The target was an Activator of Hsp90 ATPase homologue 1/2-like C-terminal domain-containing protein from Nocardioides: MDPIRNAFVVDATPALAFEVFTLGMGSWWDRAYTPDPDSFDGIAIVPEVGAPVAMVHGDSSYPFGNVTVWEPGARYAQTFWLAMDPAHPSTLEVTFTGTDAGTRVEFEHGGWNDDNASYREKYGDWSLLLDRYRAAVAETG

The starting design was a helical minibinder of 73 residues: RYRSRDLLETLARNIRLQFRFAMRARRGGDRGATRRFRRVFRRFERLFLEMLPDDLKPSARRIFRRVERLLFR

Backbone model:
Amino acid sequence: MDPIRNAFVVDATPALAFEVFTLGMGSWWDRAYTPDPDSFDGIAIVPEVGAPVAMVHGDSSYPFGNVTVWEPGARYAQTFWLAMDPAHPSTLEVTFTGTDAGTRVEFEHGGWNDDNASYREKYGDWSLLLDRYRAAVAETG
Amino acid sequence: RYRSRDLLETLARNIRLQFRFAMRARRGGDRGATRRFRRVFRRFERLFLEMLPDDLKPSARRIFRRVERLLFR
Repeated sequence: MDPIRNAFVVDATPALAFEVFTLGMGSWWDRAYTPDPDSFDGIAIVPEVGAPVAMVHGDSSYPFGNVTVWEPGARYAQTFWLAMDPAHPSTLEVTFTGTDAGTRVEFEHGGWNDDNASYREKYGDWSLLLDRYRAAVAETG
Repeated sequence: RYRSRDLLETLARNIRLQFRFAMRARRGGDRGATRRFRRVFRRFERLFLEMLPDDLKPSARRIFRRVERLLFR
């Protein structure tokens, strides 16, 4: 089953595009796509392979992935189980490639297999979330 | 794999960058952004410490307290 893909160019360096995507994730993530929109504080991301990626809601945190690739300015990847069975996670992968026009960002939500494929149809809104990311890059740059 | 000094430098850099994102949101009208960042910072600290070998945890805790004083004074 094919990954869900989005690609676009942002007017920023690869380093900035990477930082906004990862370290700024809680700032551009839409609270409507969290366990509880009213209590969403942000996303904690540790820049280490193996570290959990977690939504923060007051005194609680809700891990939804683990970092699998941390290559500043080039590539970020994590496992992903938001709104799905954490025993059978999918994957997110993003690459950042410098161009004359800025940085080409290539996003993939993949890792689909027999144990998680039924969840794939839930994730039709990535373009909306990534529009928020693009706005965050424009505001930072 | 990670040298202790490189890990602490990475920690400090990432905290400062995350704080800058919160400050930009505050300047853009999100008045709660700094308060929410403080909560995120505490969870980041917990998650980071859980990854460390036990013998590195006291040093990392000292760095977190120092950074916290600089950012939230």

The site combined a helical patch around target V20 and L23 with strands and loops bearing target A44, V46, P47 and V56. Among these nonpolar groups lay the acidic target residues E19, D41 and E48. The binder covered the site with its first two helices. All structures and binding changes described here were computed by a predictive model rather than measured. Residues belong to the binder unless marked as the target's.

The first design carried Y2T, replacing a helix 1 tyrosine that lay against target E48 and hydrogen-bonded to it. The mutation made predicted binding little different. T2 had no lasting contact, but R3 formed a salt bridge with target E48, which may have compensated. The starting design remained the baseline.

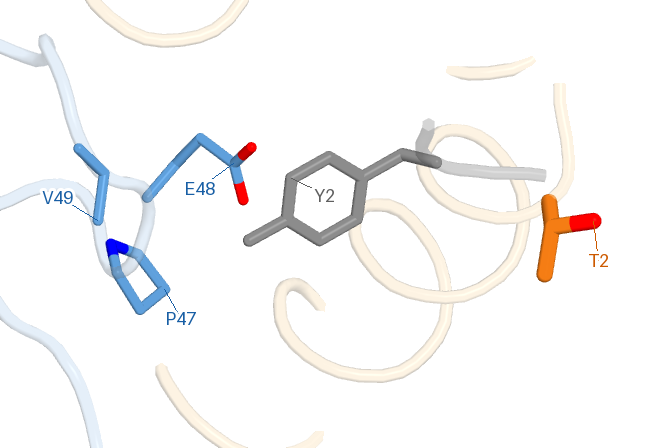
Y2T beside target P47, E48 and V49, with the old side chain gray, the new one orange and target residues blue. In every panel, a dashed line is a polar contact in that particular model; some don't hold up in repeat predictions, and the text doesn't count them.

Q18E, R36V and F48H altered residues touching target L23, D41 and V46, respectively; R36 also lay near the like-charged target R31. Together they were expected to weaken the complex. The binder could not be placed reliably. More polar groups beside target L23 and V46 may have been costly, but the mutations' effects could not be separated.

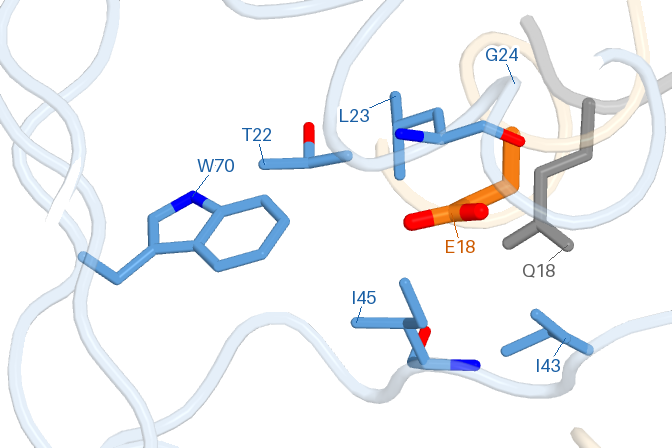
Q18E, overlaid on the baseline pose, near target L23, G24 and I45.

F21N replaced a helix 1 ring that rested on target E19, V20, L23 and G24. Predicted binding after this mutation deteriorated, and no dependable pose emerged. A small polar amide probably could not cover this patch as phenylalanine had.

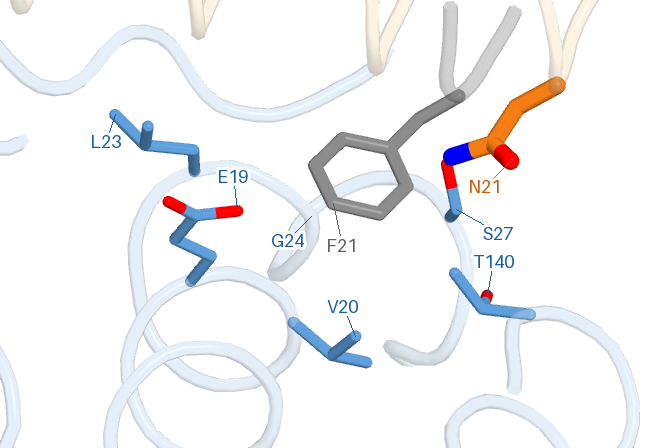
F21N among target E19, V20, L23 and G24.

In helix 2, M51R changed a methionine touching target E48 and A51. It made predicted binding stronger. R51 formed a salt bridge with target E48, hydrogen-bonded to the backbone of target V49 and G50, and lay along target G50 and A51. Arginine apparently preserved methionine's reach while adding a charged tip suited to this loop. This design became the baseline.

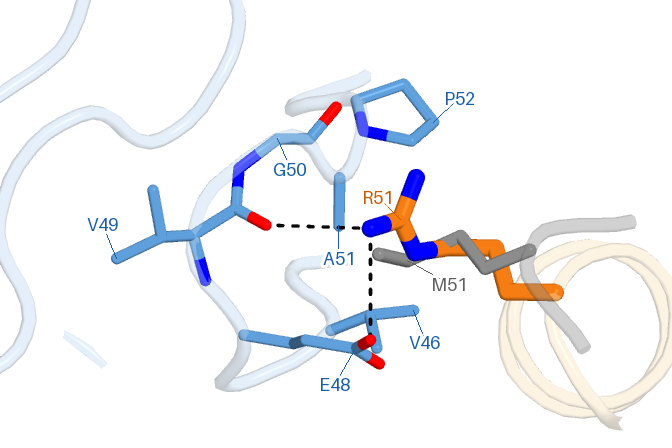
M51R beside target E48, V49, G50 and A51.

The next design combined G28R, F44V and D54E. Of the original residues, only F44 had steady contacts, with target I45, V46 and P47. The set was expected to strengthen the complex. R28 formed a salt bridge with target E139, V44 met target A44, and E54 stayed out of contact, while L11 took over from F48 against target V46. Either the new charge pair or the repacking could have helped. All three mutations entered the baseline.

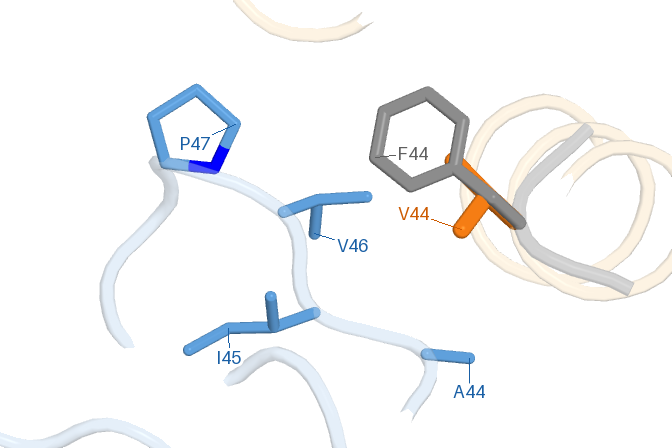
F44V near target A44, I45, V46 and P47.

F21L, R28V and V44L changed the ring on the target's helical patch, the partner of target E139 and the valine against target A44. Modelled binding deteriorated sharply, leaving the pose uncertain. Reduced aromatic coverage, a missing charge pair and crowding at position 44 were all possible causes.

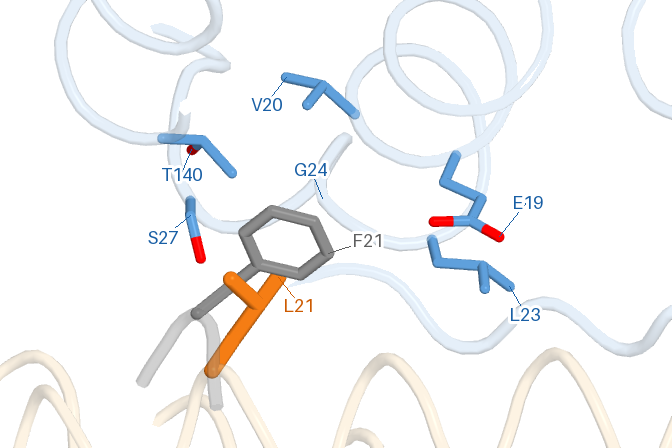
F21L, overlaid on the baseline pose, near target E19, V20, L23 and G24.

L17Q, A22G and V40P came next. L17 touched target L23, A22 grazed target S27, and V40 sat against target D41, G42, A44 and V56. The combination made predicted binding much weaker, with no reliable placement. Glycine and proline may have destabilized the two binding helices, and glutamine may have suited target L23 poorly.

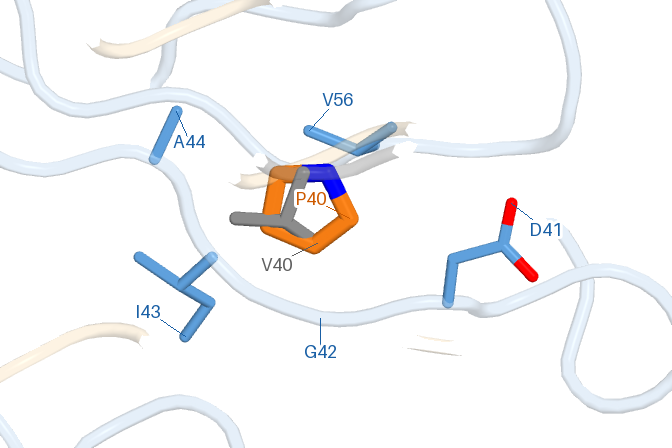
V40P, overlaid on the baseline pose, near target D41, G42, A44 and V56.

R43K exchanged a helix 2 arginine lying against target A44, V56 and S61. It was expected to leave the complex about as stable. Lysine kept these neighbors and hydrogen-bonded to target S61, although L11 and N14 lost contacts with target V46 and P47. One long, basic side chain apparently served much like the other, and the baseline kept R43.

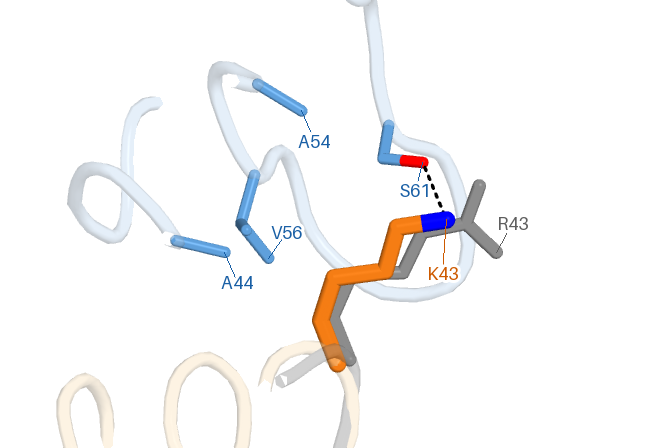
R43K beside target A44, V56 and S61.

V40H changed only the valine against target D41, G42, A44 and V56. Predicted binding after this mutation deteriorated greatly. No trustworthy pose was found, but a larger, polar ring probably fitted badly where helix 2 approached the target's strands.

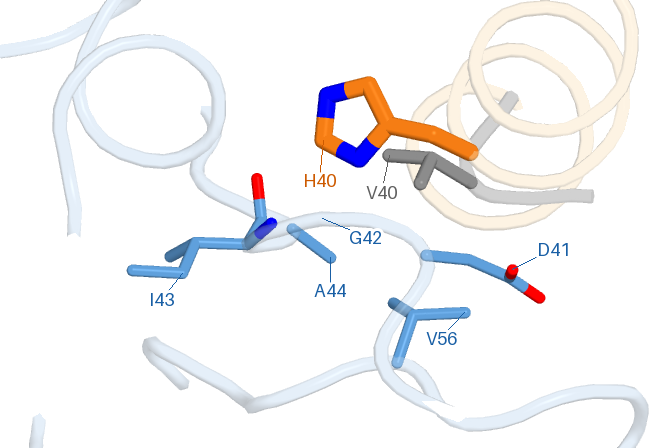
V40H among target D41, G42, A44 and V56.

R1S replaced the N-terminal arginine, which had no steady target contact. It made essentially no difference to predicted binding. Serine was likewise out of contact, as might be expected of a free chain end. L11 and N14 again lost their contacts with target V46 and P47, suggesting that these mattered little. The mutation was not retained.

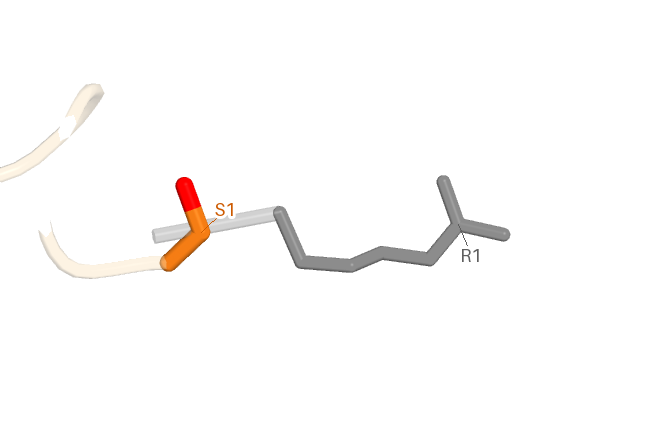
R1S, with no target residue close enough to be drawn.

A22P, R36K and L47F altered residues that brushed target S27, touched target D41 and rested on target P52, respectively. They were expected to weaken the complex severely, and the binder's position was unresolved. Proline might have distorted helix 1 beside F21, or the larger F47 might have crowded the target.

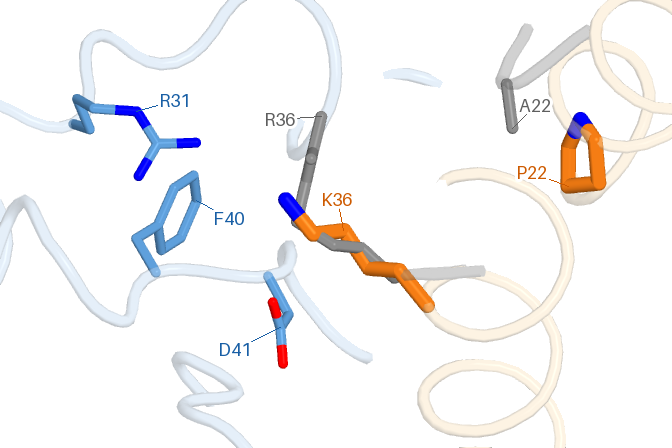
R36K and A22P, with target R31, F40 and D41.

R28Q replaced the arginine paired with target E139. Computed binding remained comparable, although glutamine only skimmed that glutamate. The salt bridge therefore seemed dispensable, and was unlikely to explain the earlier gain from G28R, F44V and D54E by itself. The baseline kept R28.

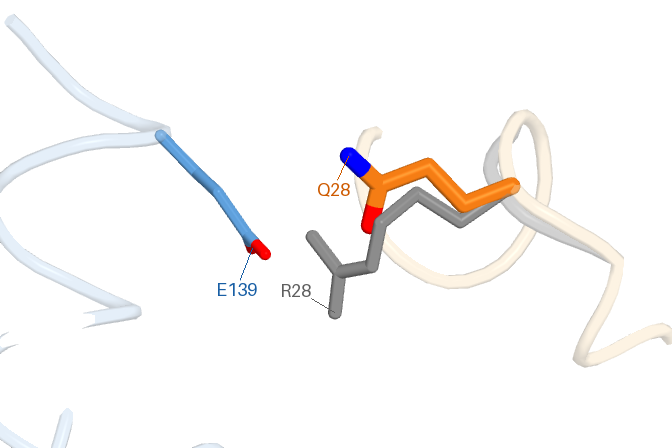
R28Q beside target E139.

L70E changed a helix 3 leucine with no steady target contact. It made predicted binding stronger. E70 also stayed off the target; elsewhere, R24 gained contact with target E139, while L11 and V40 lost contact with target V46 and A44, respectively. These shifts did not clearly explain the gain. L70E joined the baseline.

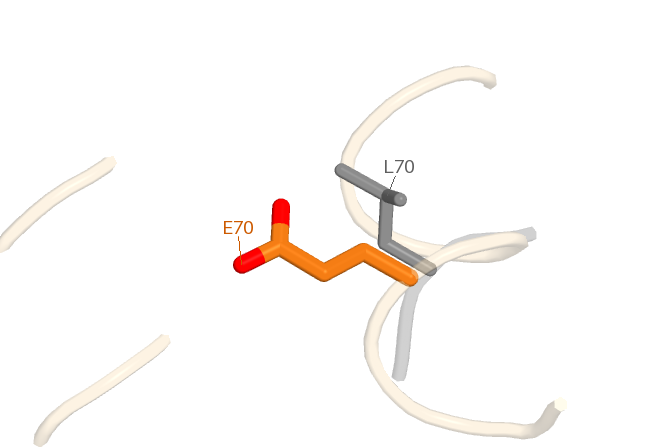
L70E, with no target residue near enough to be shown.

L17Y, F21M and R43W changed two helix 1 residues that shared target E19 and L23, along with the arginine on target A44, V56 and S61. The set was expected to weaken the complex greatly. Y17 touched target T140 instead, M21 had no steady contact, and W43 lay on target V56 and D59 through S61. Q18 lost a hydrogen bond to the backbone of target I45, and R24 left target E139 and T140. Disrupted packing along helix 1 was a plausible cause, although no mutation was isolated.

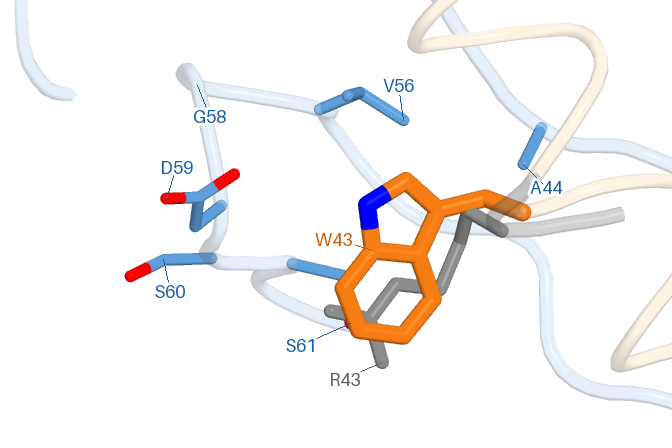
R43W near target V56, D59, S60 and S61.

R28N, R36M and R51K replaced the arginines contacting target E139, D41 and the E48 loop, respectively. Predicted binding deteriorated steeply, and no credible pose remained. Lysine may have failed to reproduce the hydrogen bonding of R51, or losing two positive charges may have reduced attraction to this acidic site.

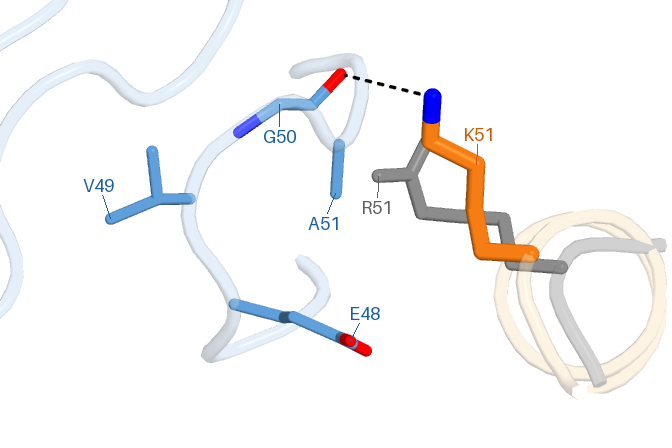
R51K beside target E48, V49, G50 and A51.

I15L exchanged a helix 1 isoleucine that had no lasting target contact. It made predicted binding weaker. L15 stayed out of contact too, but L17 lost target L23, F21 traded target E19 for target S27, and the Q18 hydrogen bond moved from the backbone of target I45 to that of target L23. The altered branching may have shifted helix 1 indirectly.

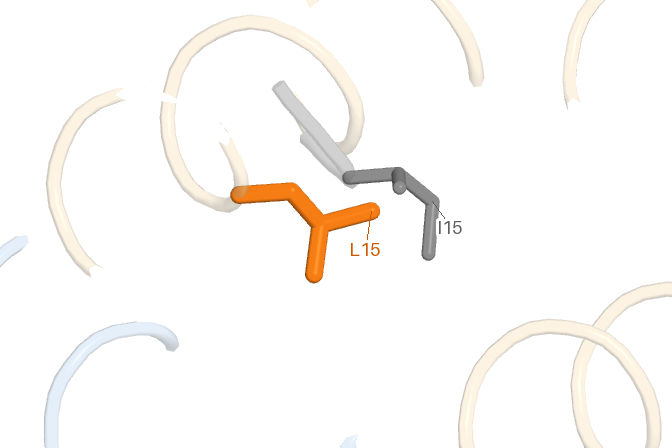
I15L, with no target residue within drawing distance.

A12P, R43A and F48Y changed an alanine without steady contacts, the arginine on target A44, V56 and S61, and the ring on target V46. Together they were expected to strengthen the complex. P12 stayed out of contact, A43 retained only target V56, Y48 kept target V46, and L7 gained target P47. Proline or the shorter A43 might have let the helices settle differently, but the contacts gave no clear explanation. All three mutations were kept.

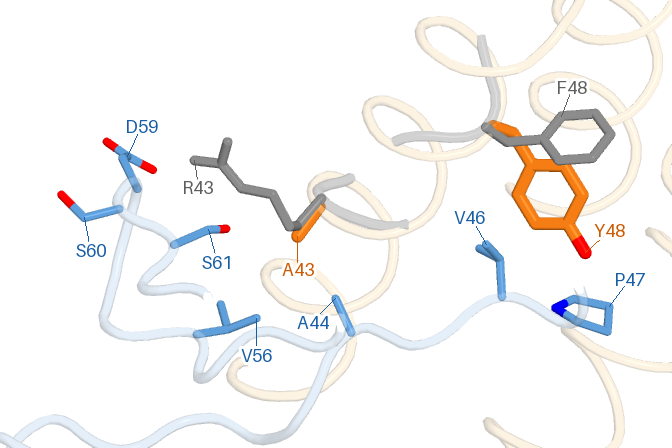
R43A and F48Y near target A44, V46, P47 and V56.

This last design was the best overall, with far better predicted binding than the start. It carried A12P, G28R, R43A, F44V, F48Y, M51R, D54E and L70E: RYRSRDLLETLPRNIRLQFRFAMRARRRGDRGATRRFRRVFRAVERLYLERLPEDLKPSARRIFRRVERELFR

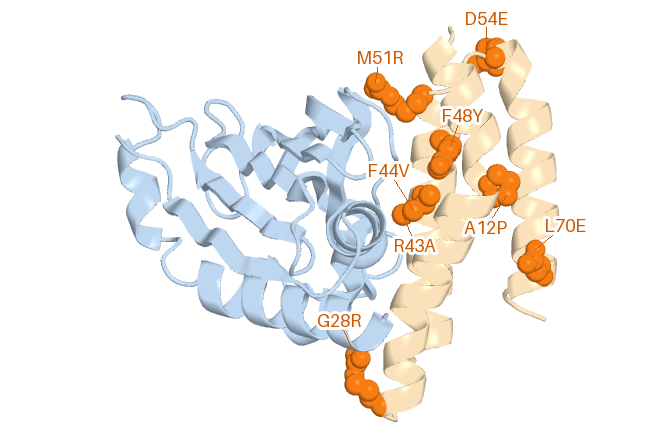
The whole final complex, with the target pale blue, the binder pale orange and side chains that differ from the start as orange spheres.

The predictions favored a nonpolar center bordered by basic side chains. On helix 1, this meant phenylalanine at position 21, with L17 and Q18 alongside it on target L23. On helix 2, it meant a compact valine at position 40 against the target's strands. The best design also had small residues at 43 and 44, and L47 and Y48 on target V46, although these choices were examined only in combinations. The clearest gain from a direct contact came from arginine at 51, which engaged both target E48 and the adjoining backbone. R13, R39 and R28 paired with target E19, D41 and E139, though glutamine served about as well at 28.

The predictions disfavored asparagine at 21, histidine at 40 and leucine at 15, as well as combinations that put glycine or proline at 22 or replaced several interface arginines. Proline was nevertheless tolerated at 12, and the favored glutamate at 70 showed that positions outside the interface could also affect predicted binding.